Client: The target is a bacterial BrnT family toxin.

Target sequence: MFDIFADIEGFEWDRGNITKNWEKHRVAYSECEEVFFNEPLIVKEDKEHSTTENRYFILGKTDNDRLLFIVFTLRGKKIRVISARDMSIKERRIYNEKIKKDSEIQK

Starting binder sequence: SEAELEERRRKLREYLRKVIRRVRDDTSVRMMRFILRVAAEMIKAAGKPELLPEVRRAMERLKQPGGGGMSPRDVRELLRRLLRGAE

Modelled complex:
């Protein structure tokens, strides 16, 4: 799954998406980027919504430990964030289980 | 399976070779963080968890102002060490 990022060189931000998640969910575009830089994270393909472009979602955290759910697509060598919001309770449980597993692997 | 693990290791090495060339003296701290983030996930998938501590220390340094004093040359040298460990 993470090999989808092998050729990625940055993020695509324009008037269509740069302020949208702040307006809707108080998520800054810089917080969206931080999720891609921090451990741990979960990335999955969203096959139900991948009709014309492959869509993915990510569960991860910002530099300040804010837990986000982000939907994104890949366009050329760039990540385009479609939506970003705080994790639901169910998503936090999934994410916290990932943290626990990663800690046990390291032992 | 053994074949799947070896394929993941080959992909990890291929990625590492590519990003070593891509990291230049003007590469941003954010891009270096992203590169190491992807490397860490590929290292986990390749069954090489012994490589993770050094990558994680670098990612934590790069979160600090000025990248914690970590230069693009330091990141390239780290990536070369990871490549040797992924052989």
């Amino acid at each position: 799954m993470f090999d989808i990022f092998a050729d990625i060189e940055g993020f695509e931000w324009d008037r269509g998406n740069i302020t949208k998640n702040w307006e809707k969910h108080r998520v800054a575009y810089s917080e969206c980027e931080e999720v891609f830089f921090n451990e741990p994270l979960i990335v999955k393909e969203d096959k139900e919504h991948s009709t014309t472009e492959n869509r993915y979602f990510i569960l991860g955290k910002t530099d300040n430990d804010r837990l986000l759910f982000i939907v994104f697509t890949l366009r050329g060598k760039k990540i385009r964030v479609i939506s970003a919001r705080d994790m639901s309770i169910k998503e936090r449980r999934i994410y916290n289980e990932k943290i626990k597993k990663d800690s046990e692997i390291q032992k | 399976s053994e074949a799947e693990l070896e394929e993941r290791r080959r992909k990890l090495r291929e990625y590492l070779r590519k990003v070593i060339r891509r990291v230049r003296d003007d590469t941003s701290v954010r891009m270096m963080r992203f590169i190491l983030r992807v490397a860490a996930e590929m290292i986990k998938a390749a069954g090489k968890p012994e490589l993770l501590p050094e990558v994680r220390r670098a990612m934590e340094r790069l979160k600090q102002p000025g990248g914690g004093g970590m230069s693009p040359r330091d990141v390239r040298e780290l990536l070369r060490r990871l490549l040797r460990g992924a052989e």

Consultant: All structures and binding effects here are computed estimates, untested by experiment.

Client: What does Met42→Phe do in the binder's second helix?

Consultant: The modelled interface improves greatly, and this mutant becomes the current lead. Met42 has no stable partner, whereas the phenylalanine rests against target Asp3. Binder Arg22 also gains a salt bridge to target Asp7. The rigid ring probably fills space that methionine leaves open.

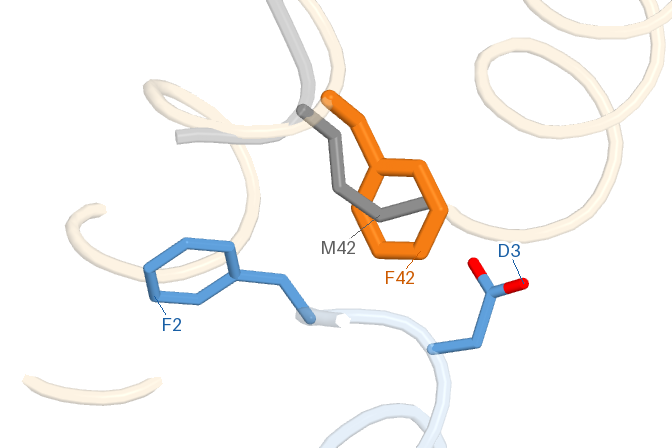
Met42→Phe beside target Phe2 and Asp3, with the old side chain gray, the new one orange and target residues blue. Throughout, dashed lines are the polar contacts of just the one model drawn; a bond that most other predictions lack is treated as absent in the text.

Client: What about Met31→Val in helix 2, with Arg56→Tyr and Met59→Asn in helix 3?

Consultant: The predicted effect is strongly negative. Valine hardly reaches target Glu9, which Met31 lies against. At target Glu39, Tyr56 offers a hydrogen bond in place of a salt bridge, and Asn59 loses methionine's contact. Binder Arg30 also loses its pairing with target Glu34. No single edit can be blamed, and none is kept.

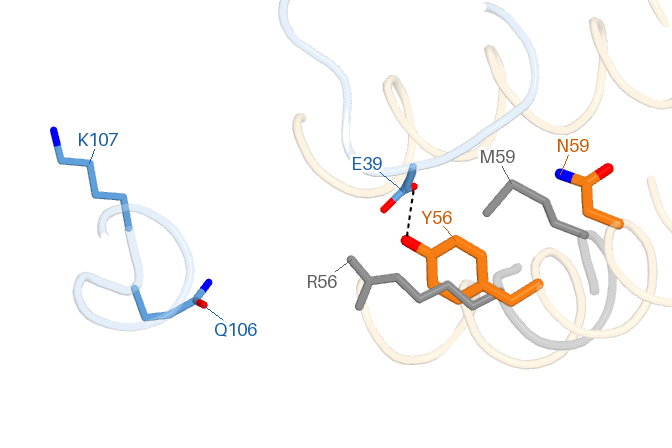
Arg56→Tyr and Met59→Asn, with target Glu39, Gln106 and Lys107.

Client: And Lys63→Arg in helix 3?

Consultant: The modelled interface is essentially unchanged, so lysine stays. It leans on target Asp63, while arginine hydrogen-bonds to that residue's backbone. Either long, positive side chain seems acceptable.

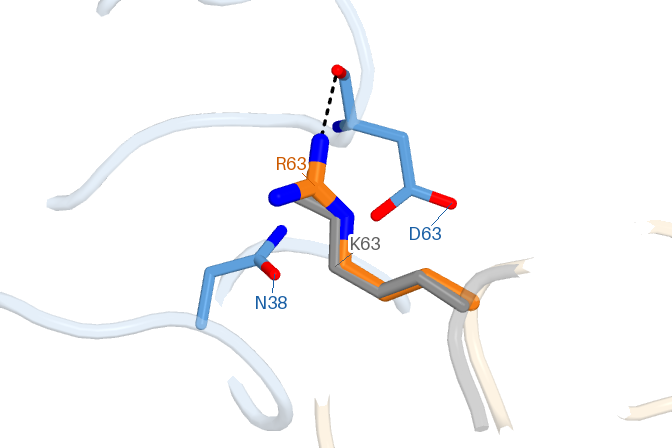
Lys63→Arg, with target Asn38 and Asp63.

Client: How does Arg37→Trp in helix 2 fare?

Consultant: The modelled interface deteriorates sharply, and the edit is dropped. Arginine stretches along target Phe37, Asn38, Glu39 and Leu41, hydrogen-bonding to the Asn38 backbone. Tryptophan sits against target Phe2 and Phe5 instead. Binder Val38 loses target Phe5, and binder Arg22 loses its bonds to target Ala6 and Asp7. The broad ring apparently fits poorly where a slender chain lies.

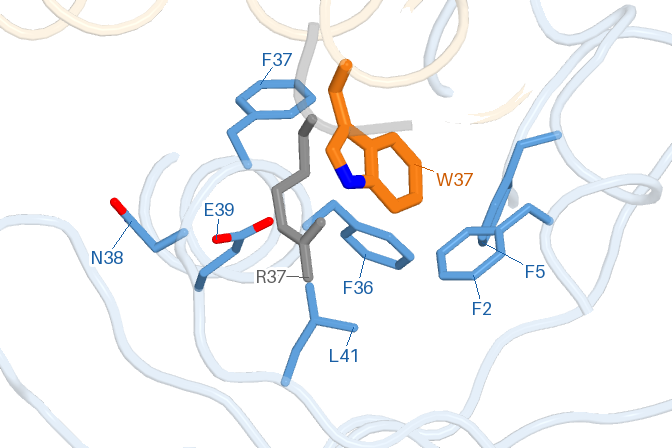
Arg37→Trp, with target Phe2, Phe5, Phe37, Asn38, Glu39 and Leu41.

Client: What happens with Tyr15→Phe and Val19→Arg in helix 1, plus Pro49→Asp in helix 3?

Consultant: The predicted effect is positive, and all three enter the current lead. Val19 has no lasting contact, but arginine donates hydrogen bonds to the target backbone at Phe5, Ala6 and Ile8. Either ring at binder position 15 touches target Ala6, and neither residue at 49 engages the target. Binder Arg22 gains a salt bridge to target Glu9, though it nears the like-charged target Lys77, and binder Phe42 meets target Phe2. Arg19 is a plausible contributor, but this mutant doesn't isolate it.

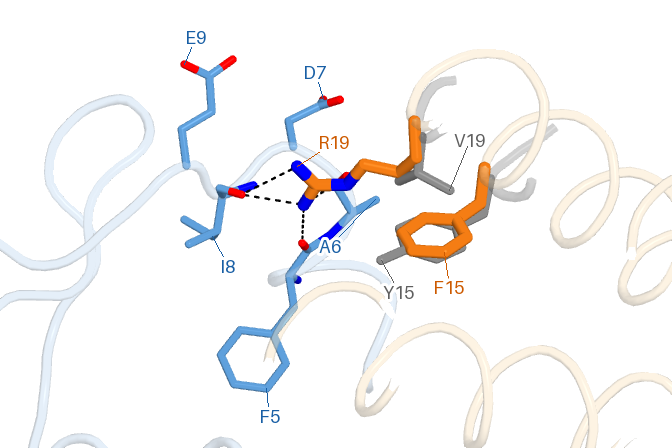
Val19→Arg and Tyr15→Phe, with target residues Phe5 through Glu9.

Client: What does Glu41→Ile do in helix 2?

Consultant: It has a large negative predicted effect, so glutamate stays. Both residues touch target Phe2, and isoleucine removes a negative charge close to target Glu39. However, binder Phe42 loses target Phe2, binder Lys11 its salt bridge to target Asp3, and binder Arg33 its hydrogen bond to target Asn38. The branched side chain may disturb how the helix seats.

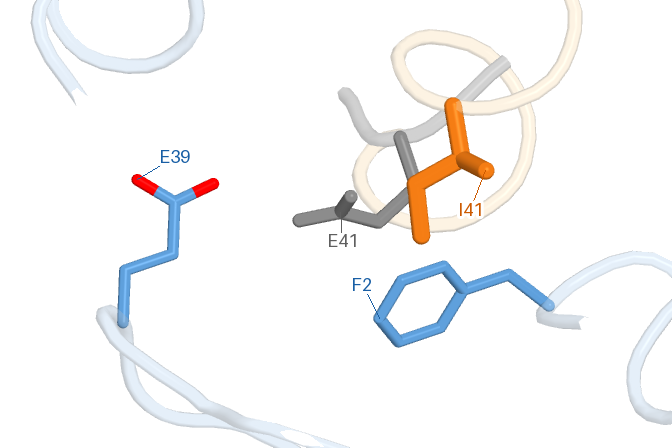
Glu41→Ile, with target Phe2 and Glu39.

Client: And Pro65→Gly, in a binder loop?

Consultant: The predicted effect is neutral, and proline is retained. Neither residue makes a persistent target contact, which may be why the added flexibility matters little.

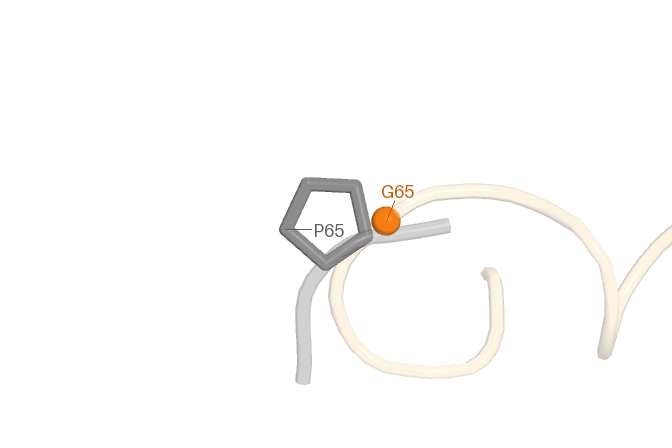
Pro65→Gly, with no target residue near enough to draw.

Client: How about Arg30→Tyr, Met31→Lys and Val38→Leu, all in helix 2?

Consultant: The modelled interface deteriorates severely, and the current lead stands. There, Arg30 pairs with target Glu33 and lies against target Phe37, Met31 touches target Glu9, and Val38 meets target Phe5. The mutant cannot be placed reliably on the target, so its contacts are unknown. Losing the charge pair or crowding the target's Phe5 could contribute.

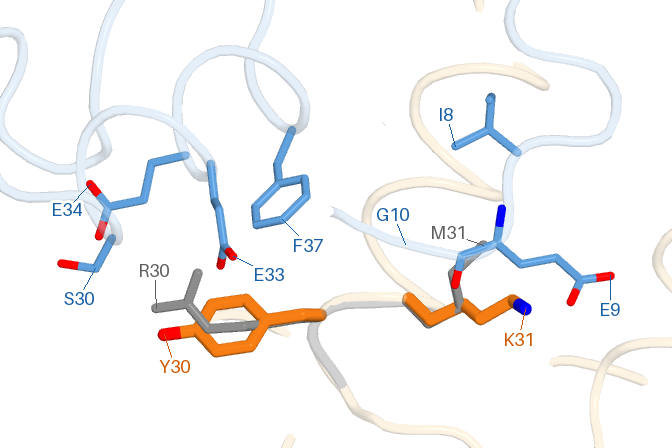
Arg30→Tyr and Met31→Lys laid onto the earlier design's pose, with target Glu9, Glu33, Glu34 and Phe37.

Client: What comes of Arg19→Val, Glu41→Met and Lys63→Arg together?

Consultant: A strongly negative predicted effect, so none carries forward. Valine gives up Arg19's backbone hydrogen bonds, and binder Arg22 and Lys44 lose their salt bridges to target Glu9 and Glu39, respectively. Met41 extends its reach from target Phe2 to Phe5 and Leu41, and Arg63 forms a salt bridge with target Asp63, apparently without compensating. Since Lys63→Arg alone is neutral in an earlier lead, the other edits are likelier causes.

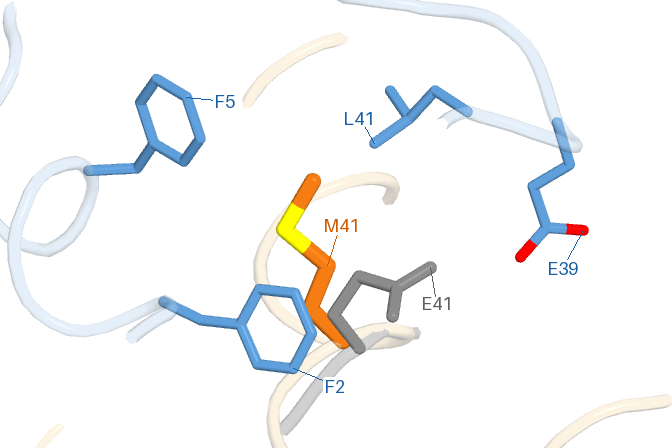
Glu41→Met, with target Phe2, Phe5, Glu39 and Leu41.

Client: And Glu41→Leu by itself?

Consultant: The modelled interface deteriorates greatly, and Glu41 remains. Leucine still touches target Phe2, but binder Phe42 loses that ring, as it does with isoleucine. Binder Arg19's hydrogen bond to target Phe5 and binder Lys44's salt bridge to target Glu39 also disappear. Glutamate may help position its neighbours in a way these hydrophobic residues don't, though its direct contacts don't explain the preference.

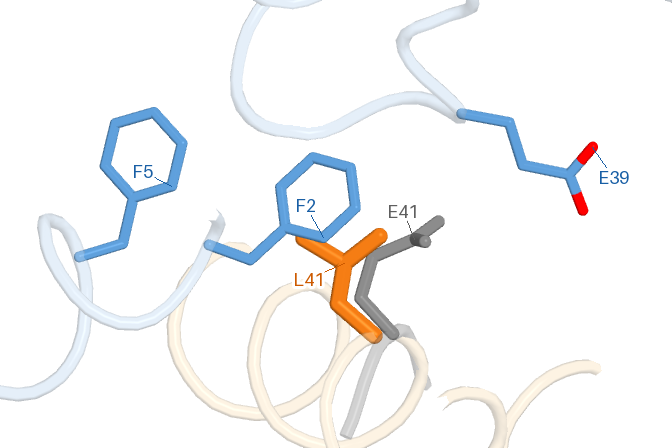
Glu41→Leu, with target Phe2, Phe5 and Glu39.

Client: What about Arg19→Lys, with Arg30→Phe and Phe34→Ile in helix 2?

Consultant: The predicted effect is heavily negative, and the edits are discarded. In the current lead, Phe34 nestles among target Phe5, Ile8, Phe36, Phe37 and Ile79. No dependable arrangement emerges for the mutant, so explanations are tentative. Isoleucine may underfill that hydrophobic pocket, Phe30 cannot form a salt bridge with target Glu33, and Lys19 lacks arginine's broad hydrogen-bonding head.

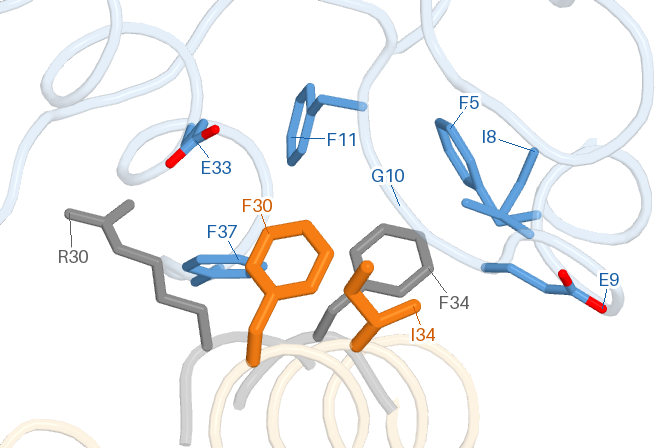
Arg30→Phe and Phe34→Ile, with target Phe5, Ile8, Glu33 and Phe37.

Client: How do Arg13→Ile in helix 1, Arg30→Thr and Met31→Thr turn out?

Consultant: They bring a large deterioration in the modelled interface and aren't kept. Neither residue at binder position 13 holds the target. Thr30 touches target Phe11 instead of Glu33 and Phe37, and Thr31 only grazes target Glu9. Binder Arg19, Arg33 and Phe42 lose contacts too. Threonine, short and uncharged, seems ill suited to reaching these glutamates, although the edits aren't separated.

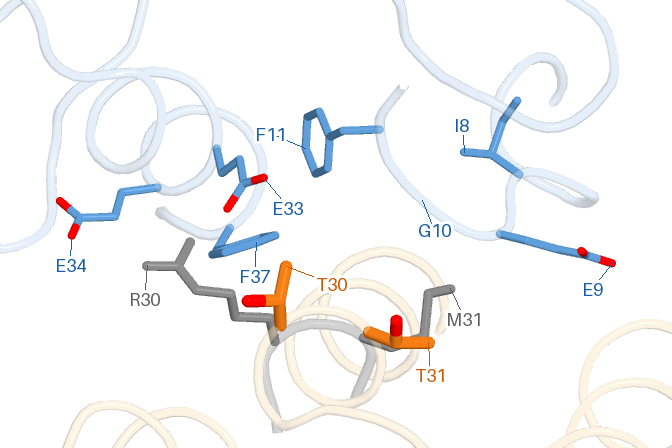
Arg30→Thr and Met31→Thr, with target Glu9, Phe11, Glu33, Glu34 and Phe37.

Client: What does Ala40→Leu do in helix 2?

Consultant: The modelled interface improves, making this mutant the current lead. Alanine scarcely reaches target Glu39, while leucine settles against it, and binder Met59 gives up its own contact there. Glutamate has a hydrocarbon stem beneath its charge, and the larger side chain plausibly covers that surface better.

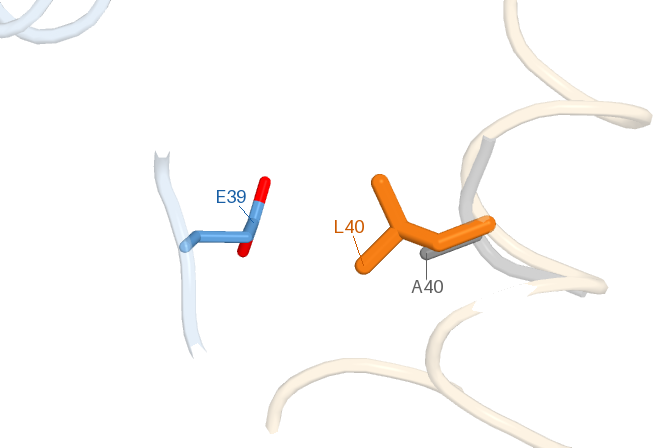
Ala40→Leu, with target Glu39.

Client: And Arg19→Val, Leu40→Ala and Phe42→Tyr?

Consultant: Their predicted effect is very negative, leaving the current lead in place. Val19 loses the bonds to the target backbone, and Ala40 largely withdraws from target Glu39. Tyr42 keeps target Phe2 and adds a hydrogen bond to target Asp3, while binder Arg22 trades its salt bridge to target Glu9 for backbone bonds at target Ala6 and Ile8. The reversions probably outweigh these gains, but tyrosine's own effect is unknown.

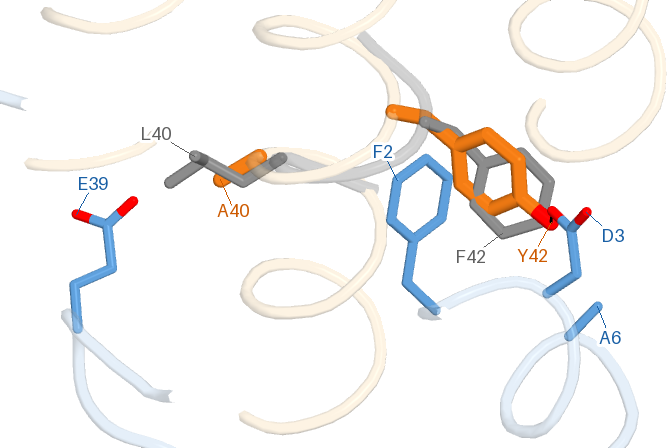
Phe42→Tyr and Leu40→Ala, with target Phe2, Asp3, Ala6 and Glu39.

Client: What happens with Lys18→Tyr in helix 1, Phe34→Glu and Arg56→Tyr?

Consultant: The modelled interface deteriorates drastically, and the mutant is set aside. Its placement is too uncertain to assign contacts. Tyrosines cannot reproduce the salt bridges from Lys18 to target Asp7 and from Arg56 to target Glu39, and Glu34 would put a charge in the hydrophobic pocket. Burying that charge is probably costly, though it isn't tested alone.

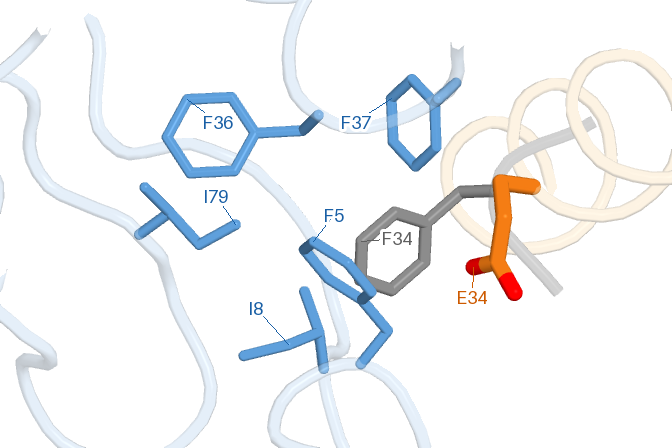
Phe34→Glu, with target Phe5, Ile8, Phe36, Phe37 and Ile79.

Client: How does Arg37→Met fare?

Consultant: The modelled interface holds about level, and arginine stays. Methionine follows the same track along target Phe37, Asn38, Glu39 and Leu41, without the backbone hydrogen bond. Taken with the tryptophan result, this suggests that a long, flexible shape matters more here than charge.

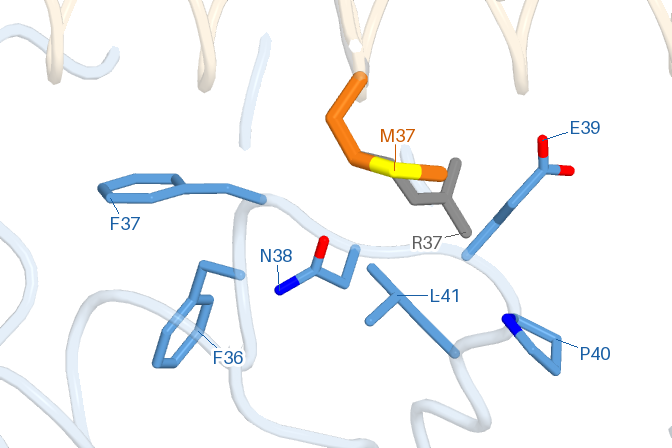
Arg37→Met, with target residues Phe36 through Leu41.

Client: And Met59→Lys in helix 3?

Consultant: There is no appreciable predicted effect, so methionine is kept. It only brushes target Phe37, whereas lysine hydrogen-bonds to that residue's backbone. Binder Lys44 meanwhile loses its salt bridge to target Glu39, so gain and loss may cancel.

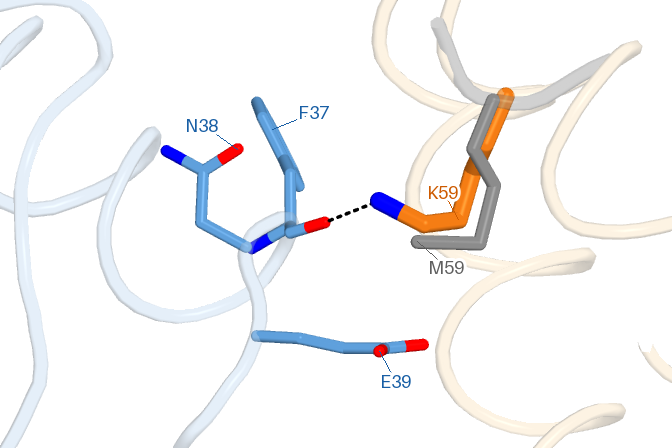
Met59→Lys, with target Phe37, Asn38 and Glu39.

Client: Which design is best overall?

Consultant: The current lead, carrying Tyr15→Phe, Val19→Arg, Ala40→Leu, Met42→Phe and Pro49→Asp. Its interface is predicted with confidence and is greatly improved over the starting model.

Final binder sequence: SEAELEERRRKLREFLRKRIRRVRDDTSVRMMRFILRVALEFIKAAGKDELLPEVRRAMERLKQPGGGGMSPRDVRELLRRLLRGAE

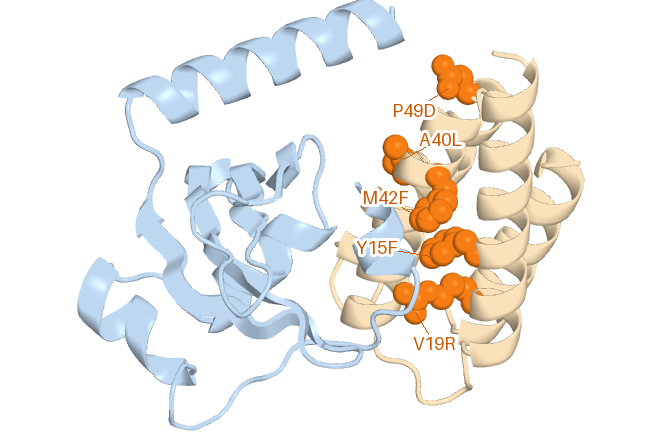
The whole final complex, with the target pale blue, the binder pale orange and side chains that differ from the start as orange spheres.

Client: What does this target want from a binder?

Consultant: The predictions favor a hydrophobic centre on helix 2, ringed by positive charges. Binder Phe34 fills the pocket around target Phe5 and Phe37, with binder Val38 alongside. Single edits support phenylalanine at binder position 42, near target Phe2, leucine at 40, against target Glu39, and a slender arginine or methionine at 37.

Around that centre, binder Lys11, Lys18, Arg22, Arg30, Arg33, Lys44 and Arg56 pair with the target's acidic side chains, while binder Arg19 bonds to its backbone and binder Met31 covers target Glu9. Support for these residues, and for Phe34 and Val38, comes from contacts or combined edits, so their individual importance is less certain.

The predictions disfavor tryptophan at binder position 37, isoleucine or leucine in place of Glu41, and combinations that remove Arg19, Arg30 or Phe34. They favor adding contact where a side chain falls short of the target, provided the surrounding interactions survive.